# Nanobody variants against an actinomycete acyl carrier protein

The target was an acyl carrier protein from Actinomycetes.

Target sequence: MNDDVYTFLTEVLADMNYDTAAVTPETELGPNGLDMESLAIAEVSIQVEDRYGVKFEEDEAEQLALMNLGQLVEEIVKRAAAVAK

Starting nanobody, numbered sequentially along the chain: QVQLVESGGGLVQPGGSLRLSCAASGFTISNAVMGWYRQAPGKQRELVARFAEDIFTEYADSVKGRFTISGDNAKNTVYLQMNSLKPEDTAVYYCNAIVLGYSPDNGIINYWGQGTQVTVSS

A model of the two together, with the target as the first chain:
């Protein structure tokens, strides 16, 4: 797993006042995990865009909410591969 | 200081094999999309293979089943095993790294090696 991207995500969540002490790559963003609201998920996507230049479309928030952190790391890496030159 | 140092290129007969190596320093290959590209004279550089550890592996159609990309985290080195080589595989092969960090200074950076020549000829 890309540990640097994972660390970045946990720092973003901590800055948003989520408790990250028990967070693992299997922790879901949605109701079965962090239970993040759509505005919080949008903030994460903005922070990811600012750091890595990858974009999530507005209609992707529900799909992101179904992910765990490990899946989000994978998606960030895949999108970075598609846009980097 | 990031460096990608390629080795293993050379002259080989059709049907032969070569293994290319790309030793990386200045970042951990598990934090990157690592890849091999090639450029033949008069052609555009094209993807050969790339992978991100435990996420995806991707090959050009022309090399599927013949080439294998792999990594050794202990040596921080990426390999391209090239089997059943054809004259059409003749090119300069470049190692590539798309590095994703967590620091604002190292968010995403694309690095290239200097290339190693592979020539497949009878």
């Amino acid at each position: 797993m890309n540990d640097d991207v994972y660390t970045f995500l946990t720092e973003v969540l901590a800055d948003m006042n989520y408790d990250t002490a028990a967070v693992t790559p299997e922790t879901e963003l949605g109701p079965n995990g962090l239970d993040m609201e759509s505005l919080a998920i949008a903030e994460v996507s903005i922070q990811v865009e600012d750091r890595y230049g990858v974009k999530f479309e507005e209609d992707e928030a529900e799909q992101l909410a179904l992910m765990n952190l490990g899946q989000l790391v994978e998606e960030i890496v895949k999108r970075a591969a598609a846009v980097a030159k | 200081q990031v460096q990608l140092v390629e080795s293993g290129g050379g002259l080989v007969q059709p049907g032969g094999s070569l293994r290319l190596s790309c030793a990386a320093s200045g970042f951990t290959i598990s934090n990157a999309v690592m890849g091999w590209y090639r450029q033949a004279p008069g052609k555009q550089r094209e993807l050969v293979a790339r992978f991100a550890e435990d996420i995806f592996t991707e090959y050009a159609d022309s090399v599927k089943g013949r080439f294998t990309i792999s990594g050794d985290n202990a040596k921080n080195t990426v390999y391209l095993q090239m089997n059943s080589l054809k004259p059409e595989d003749t090119a300069v092969y470049y190692c590539n790294a798309i590095v994703l960090g967590y620091s604002p200074d190292n968010g995403i950076i694309n690095y290239w090696g200097q290339g190693t020549q592979v020539t497949v000829s009878s």

All structures and effects on binding were computed predictions, not measurements.

## N31S + F56Y

With N31S + F56Y, the modelled interface deteriorated sharply. Binder N31, in CDR1, had hydrogen-bonded to target D4 and the backbone of D3, whereas the shorter serine kept only a backbone bond to target N2. In CDR2, tyrosine lay against target K78 as phenylalanine had, making position 31 the likelier cause.

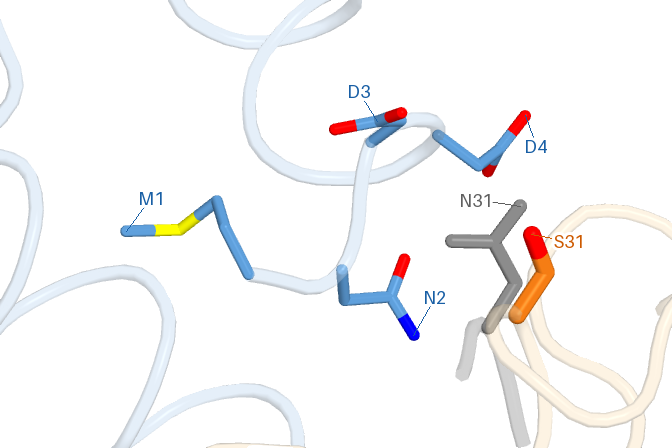
N31S beside target M1, N2, D3 and D4, with the old side chain gray, the new one orange and target residues blue. The close-ups each come from a single predicted structure, whose polar contacts are dashed; the discussion ignores those that don't recur across predictions.

## N31H + D54W

N31H + D54W also caused a large deterioration. Histidine lost the hydrogen bonds of binder N31, while the bulky W54 in CDR2 met target N2. The nanobody shifted, gaining a salt bridge from its E58 to target K78 but drawing its V33 and R50 off target A81.

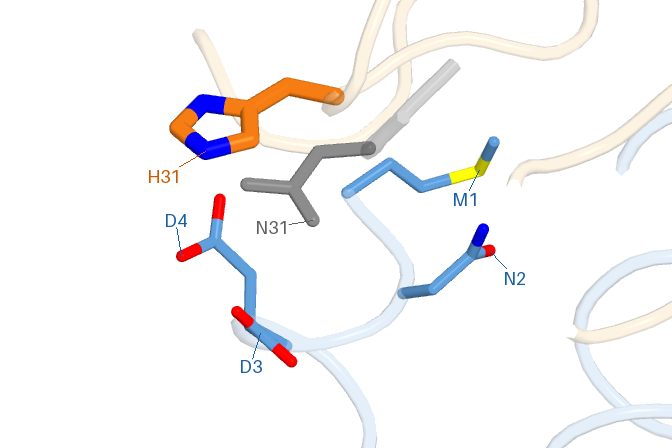
N31H with target residues M1 to D4.

## N31D + D54N

The modelled interface deteriorated with N31D + D54N. Aspartate, similar to asparagine in shape, kept the bonds to target N2 and D3. However, it lost the bond to target D4 and placed a negative charge near both acidic residues, probably causing repulsion. Binder position 54 remained peripheral.

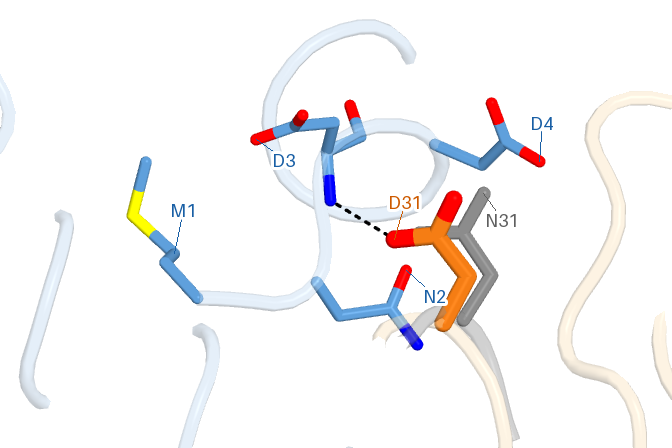
N31D near target N2, D3 and D4.

## N31G + Y102F

N31G + Y102F likewise made the modelled interface deteriorate. Glycine retained only the backbone bond to target N2. In CDR3, Y102 had touched target T7 and made a backbone bond to target R51, but phenylalanine held no stable contact. Either loss could have mattered.

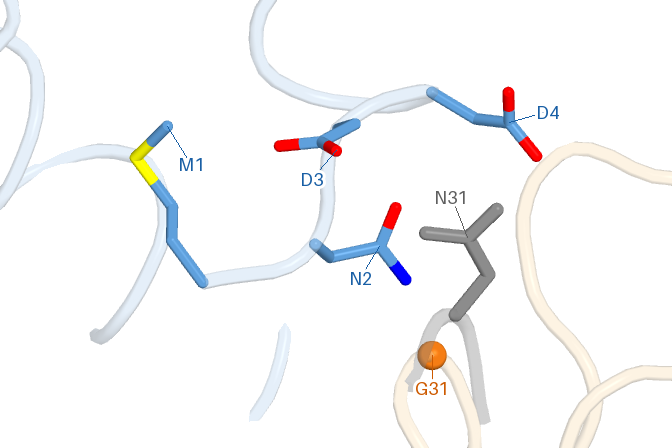
N31G alongside target M1 to D4.

## S30N + I108V

With S30N + I108V, the modelled interface improved, and this variant replaced the starting design as the baseline. Binder S30 had only grazed the target's N-terminus; the longer asparagine hydrogen-bonded to target D3 and the M1 backbone. Neighbouring binder N31 gained a bond to the backbone of target D4. In CDR3, V108 stayed against target Y52 but no longer reached A80. Neither change was tested alone.

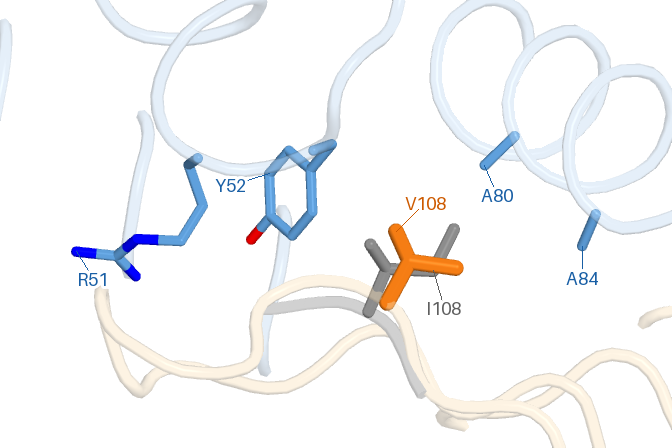
I108V among target R51, Y52, A80 and A84.

## N30S + I109G

N30S + I109G left the modelled interface essentially unchanged and was not adopted. Restoring serine removed the recently gained CDR1 hydrogen bonds, while binder Y102 picked up contact with target D4. Binder position 109 had no lasting target contact before or after. The bonds from N30 therefore appeared dispensable, at least in this combination.

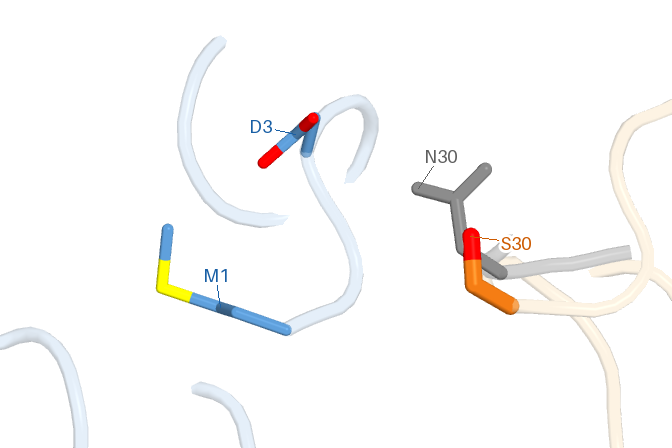
N30S next to target M1 and D3.

## G101S + S103P

G101S + S103P improved the modelled interface, and both changes entered the baseline. Binder G101 had made a backbone hydrogen bond to target Y52; serine kept it and added one to target R51, against which binder Y102 now also rested. P103 only brushed target R51, as serine had. Both changes restrict backbone freedom, so they may have steadied CDR3 in a suitable shape.

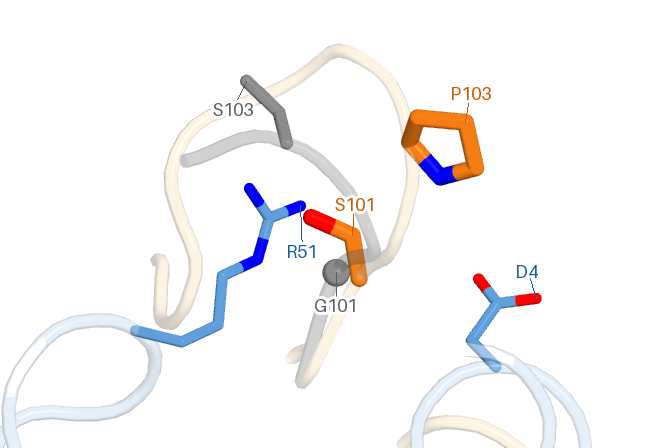
G101S + S103P with target D4 and R51.

## E53F + G107D

A marked deterioration of the modelled interface followed E53F + G107D. Binder position 53 remained at the fringe of target M1, and D107 lost the glancing contact that glycine had with target R51 and Y52. Binder Y102 and V108 parted from target R51 and Y52, respectively, and binder N30 lost its bond to target D3. CDR3 may have needed a small, flexible residue at 107, although E53F could also have contributed.

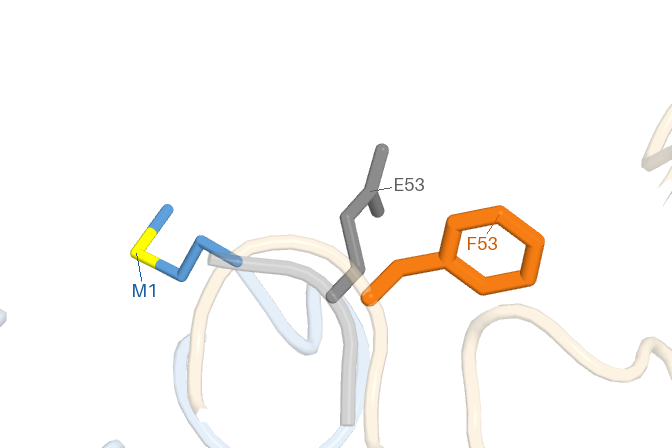
E53F beside target M1.

## N31R + L100I

The modelled interface deteriorated greatly under N31R + L100I. Arginine formed a salt bridge with target D4, but of the hydrogen bonds from binder positions 30 and 31, only the backbone bond to target N2 survived. Binder L100 had occupied a hydrophobic patch of target V5, Y52, I76, V77 and A80. Isoleucine, which branches closer to the backbone, gained a backbone bond to target N2 but lost V5 and I76. The new contacts apparently did not offset the losses.

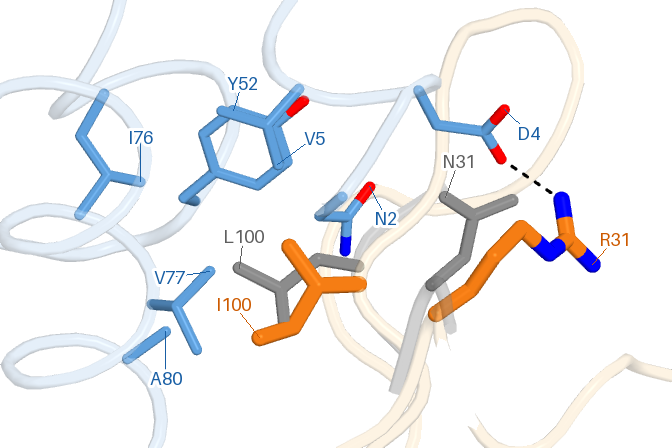
N31R + L100I with target N2, D4, V5, Y52, I76, V77 and A80.

## L100V + P103F

For L100V + P103F, the deterioration was severe, and the nanobody could not be placed reliably on the target. Contacts therefore offered no explanation. Valine may have been too short for the patch that leucine filled, or replacing proline may have loosened CDR3.

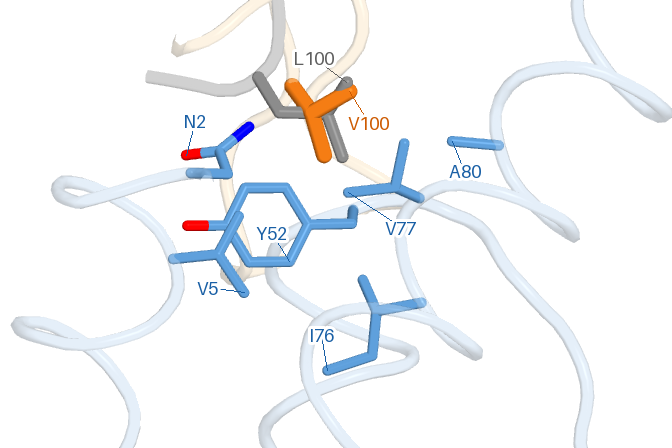
L100V laid onto the baseline pose, with target V5, Y52, I76, V77 and A80.

## G107I + V108E

G107I + V108E also made the modelled interface deteriorate steeply, leaving no dependable binding geometry to interpret. Glutamate introduced charge where binder V108 had made nonpolar contact with target Y52, and isoleucine added bulk at a loop glycine. Both were plausible causes.

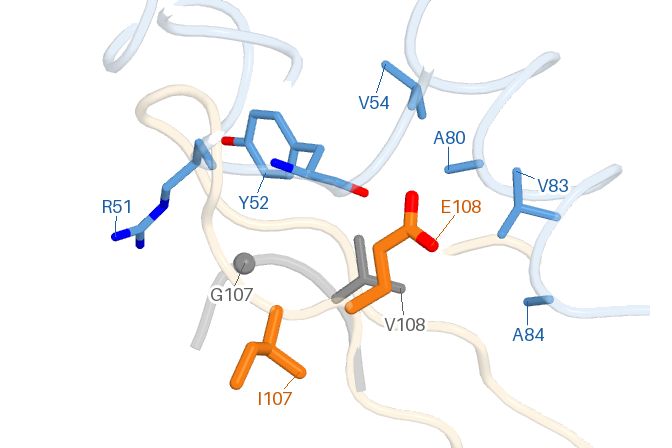
G107I + V108E superimposed on the baseline pose, near target R51, Y52, A80 and A84.

## N31G + R50K

With N31G + R50K, the modelled interface deteriorated substantially. Glycine again kept only the backbone bond to target N2, and binder N30 lost its bonds to target M1 and D3, suggesting that N31 helped position its neighbour. In CDR2, lysine preserved arginine's hydrogen bond to the backbone of target A81 but not its packing there.

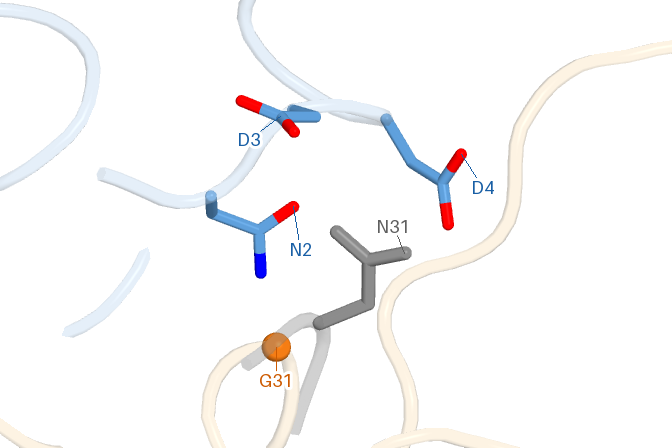
N31G facing target N2, D3 and D4.

## I98L + P103A

I98L + P103A produced a large deterioration in the modelled interface. The altered residues' own contacts did not explain it: L98 still met target A84, and A103 still skimmed target R51. Elsewhere, binder Y102 lost its hydrogen bond to target E11 and its packing against R51, and binder N30 released target D3. An indirect effect on loop shape was possible.

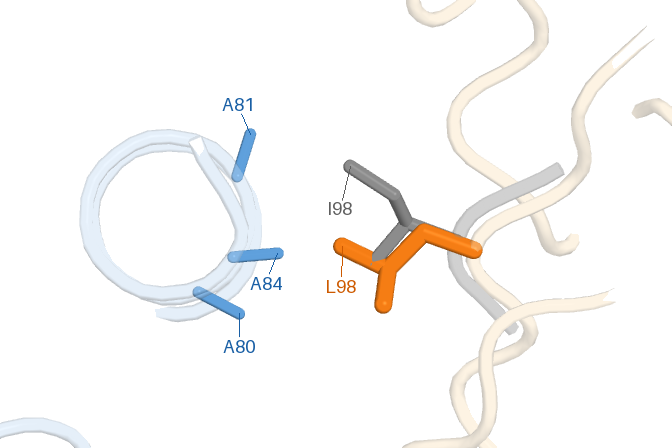
I98L beside target A80, A81 and A84.

## I98V + Y102W

The modelled interface deteriorated strongly with I98V + Y102W. The smaller valine scarcely reached target A84. In the baseline, binder Y102 lay across target D4, T7, F8, E11 and R51, with a backbone bond to D4 and a hydrogen bond to E11. Tryptophan retained only the contact with target R51, suggesting that its larger ring fitted this surface poorly.

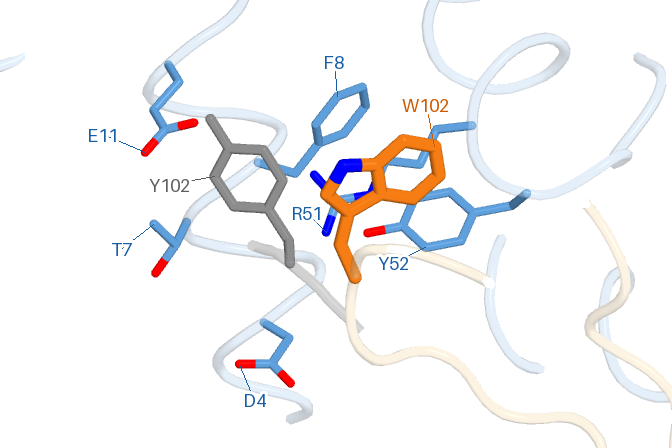
Y102W with target D4, T7, F8, E11, R51 and Y52.

## S101R + Y102L

After S101R + Y102L, the modelled interface held steady, and the baseline was kept. Arginine preserved serine's backbone bonds to target R51 and Y52. Leucine lost target E11 but still covered D4, T7 and F8, and its backbone bond went to target R51 instead of D4. Binder P103 also settled against target R51. The tyrosine hydroxyl thus seemed replaceable when much of the surrounding packing remained.

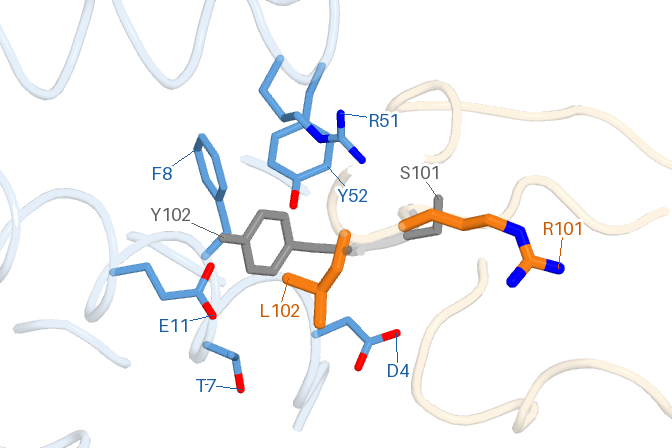
S101R + Y102L amid target D4, T7, F8, E11, R51 and Y52.

## I55L + P104E

I55L + P104E improved the modelled interface and was carried forward. In CDR2, leucine kept contact with target E74 and V77 but left K78. In CDR3, E104 made a backbone hydrogen bond to target R51, where proline had made no persistent contact; no salt bridge was seen.

Other contacts rearranged. Binder D54 bonded to the backbone of target M1, binder F56 moved from target A81 to V77, and binder I98 reached target A81 as binder R50 lost it. The gain could not be assigned to either change alone.

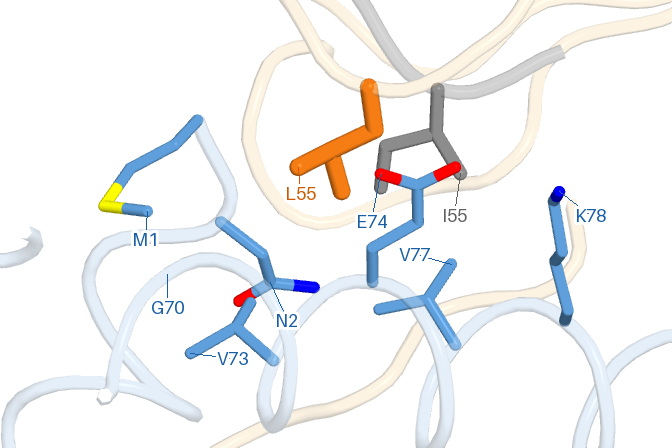
I55L near target V73, E74, V77 and K78.

## S30N + I55L + G101S + S103P + P104E + I108V

The best design combined these changes. Its modelled interface was confidently predicted and greatly improved over that of the starting nanobody.

Final sequence: QVQLVESGGGLVQPGGSLRLSCAASGFTINNAVMGWYRQAPGKQRELVARFAEDLFTEYADSVKGRFTISGDNAKNTVYLQMNSLKPEDTAVYYCNAIVLSYPEDNGVINYWGQGTQVTVSS

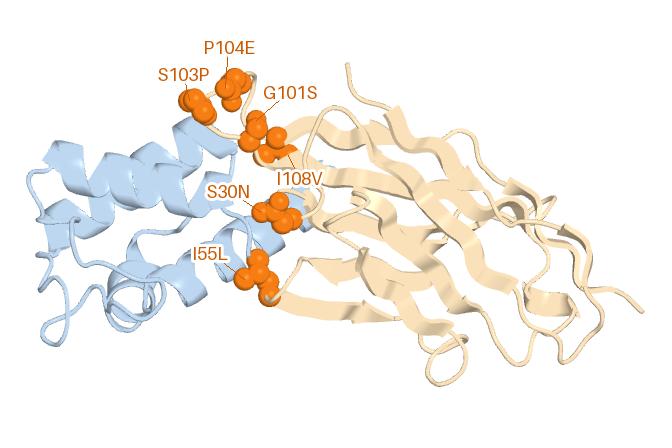
The whole final complex, with the target pale blue, the binder pale orange and side chains that differ from the start as orange spheres.

## What the predictions favored

At the target's acidic N-terminus, the predictions favored asparagine at binder position 31, a neutral amide able to donate hydrogen bonds around target D3 and D4. Variants carrying serine, histidine, aspartate, glycine or arginine there all deteriorated, although each had a second change. Binder N30 extended this network but seemed optional.

At the hydrophobic patch around target V5, Y52, V77 and A80, the preferred residue was leucine at binder position 100. Further nonpolar contacts came from binder V108 on target Y52, binder I98 on target A81 and A84, and binder L55 and F56 around target V77. Binder position 102 covered target D4, T7 and F8 with tyrosine, or comparably with leucine alongside S101R.

Target R51 and Y52 were also held by backbone hydrogen bonds from binder S101, P103 and E104. Loop shape probably mattered more here than charge pairing, and the predictions favored keeping binder P103 and G107.

Because changes came in pairs, individual cautions remained inferences. The predictions argued against replacing binder N31 or I98, and against β-branched residues at 100, tryptophan at 102, bulk or charge at 107, and an acidic side chain at 108.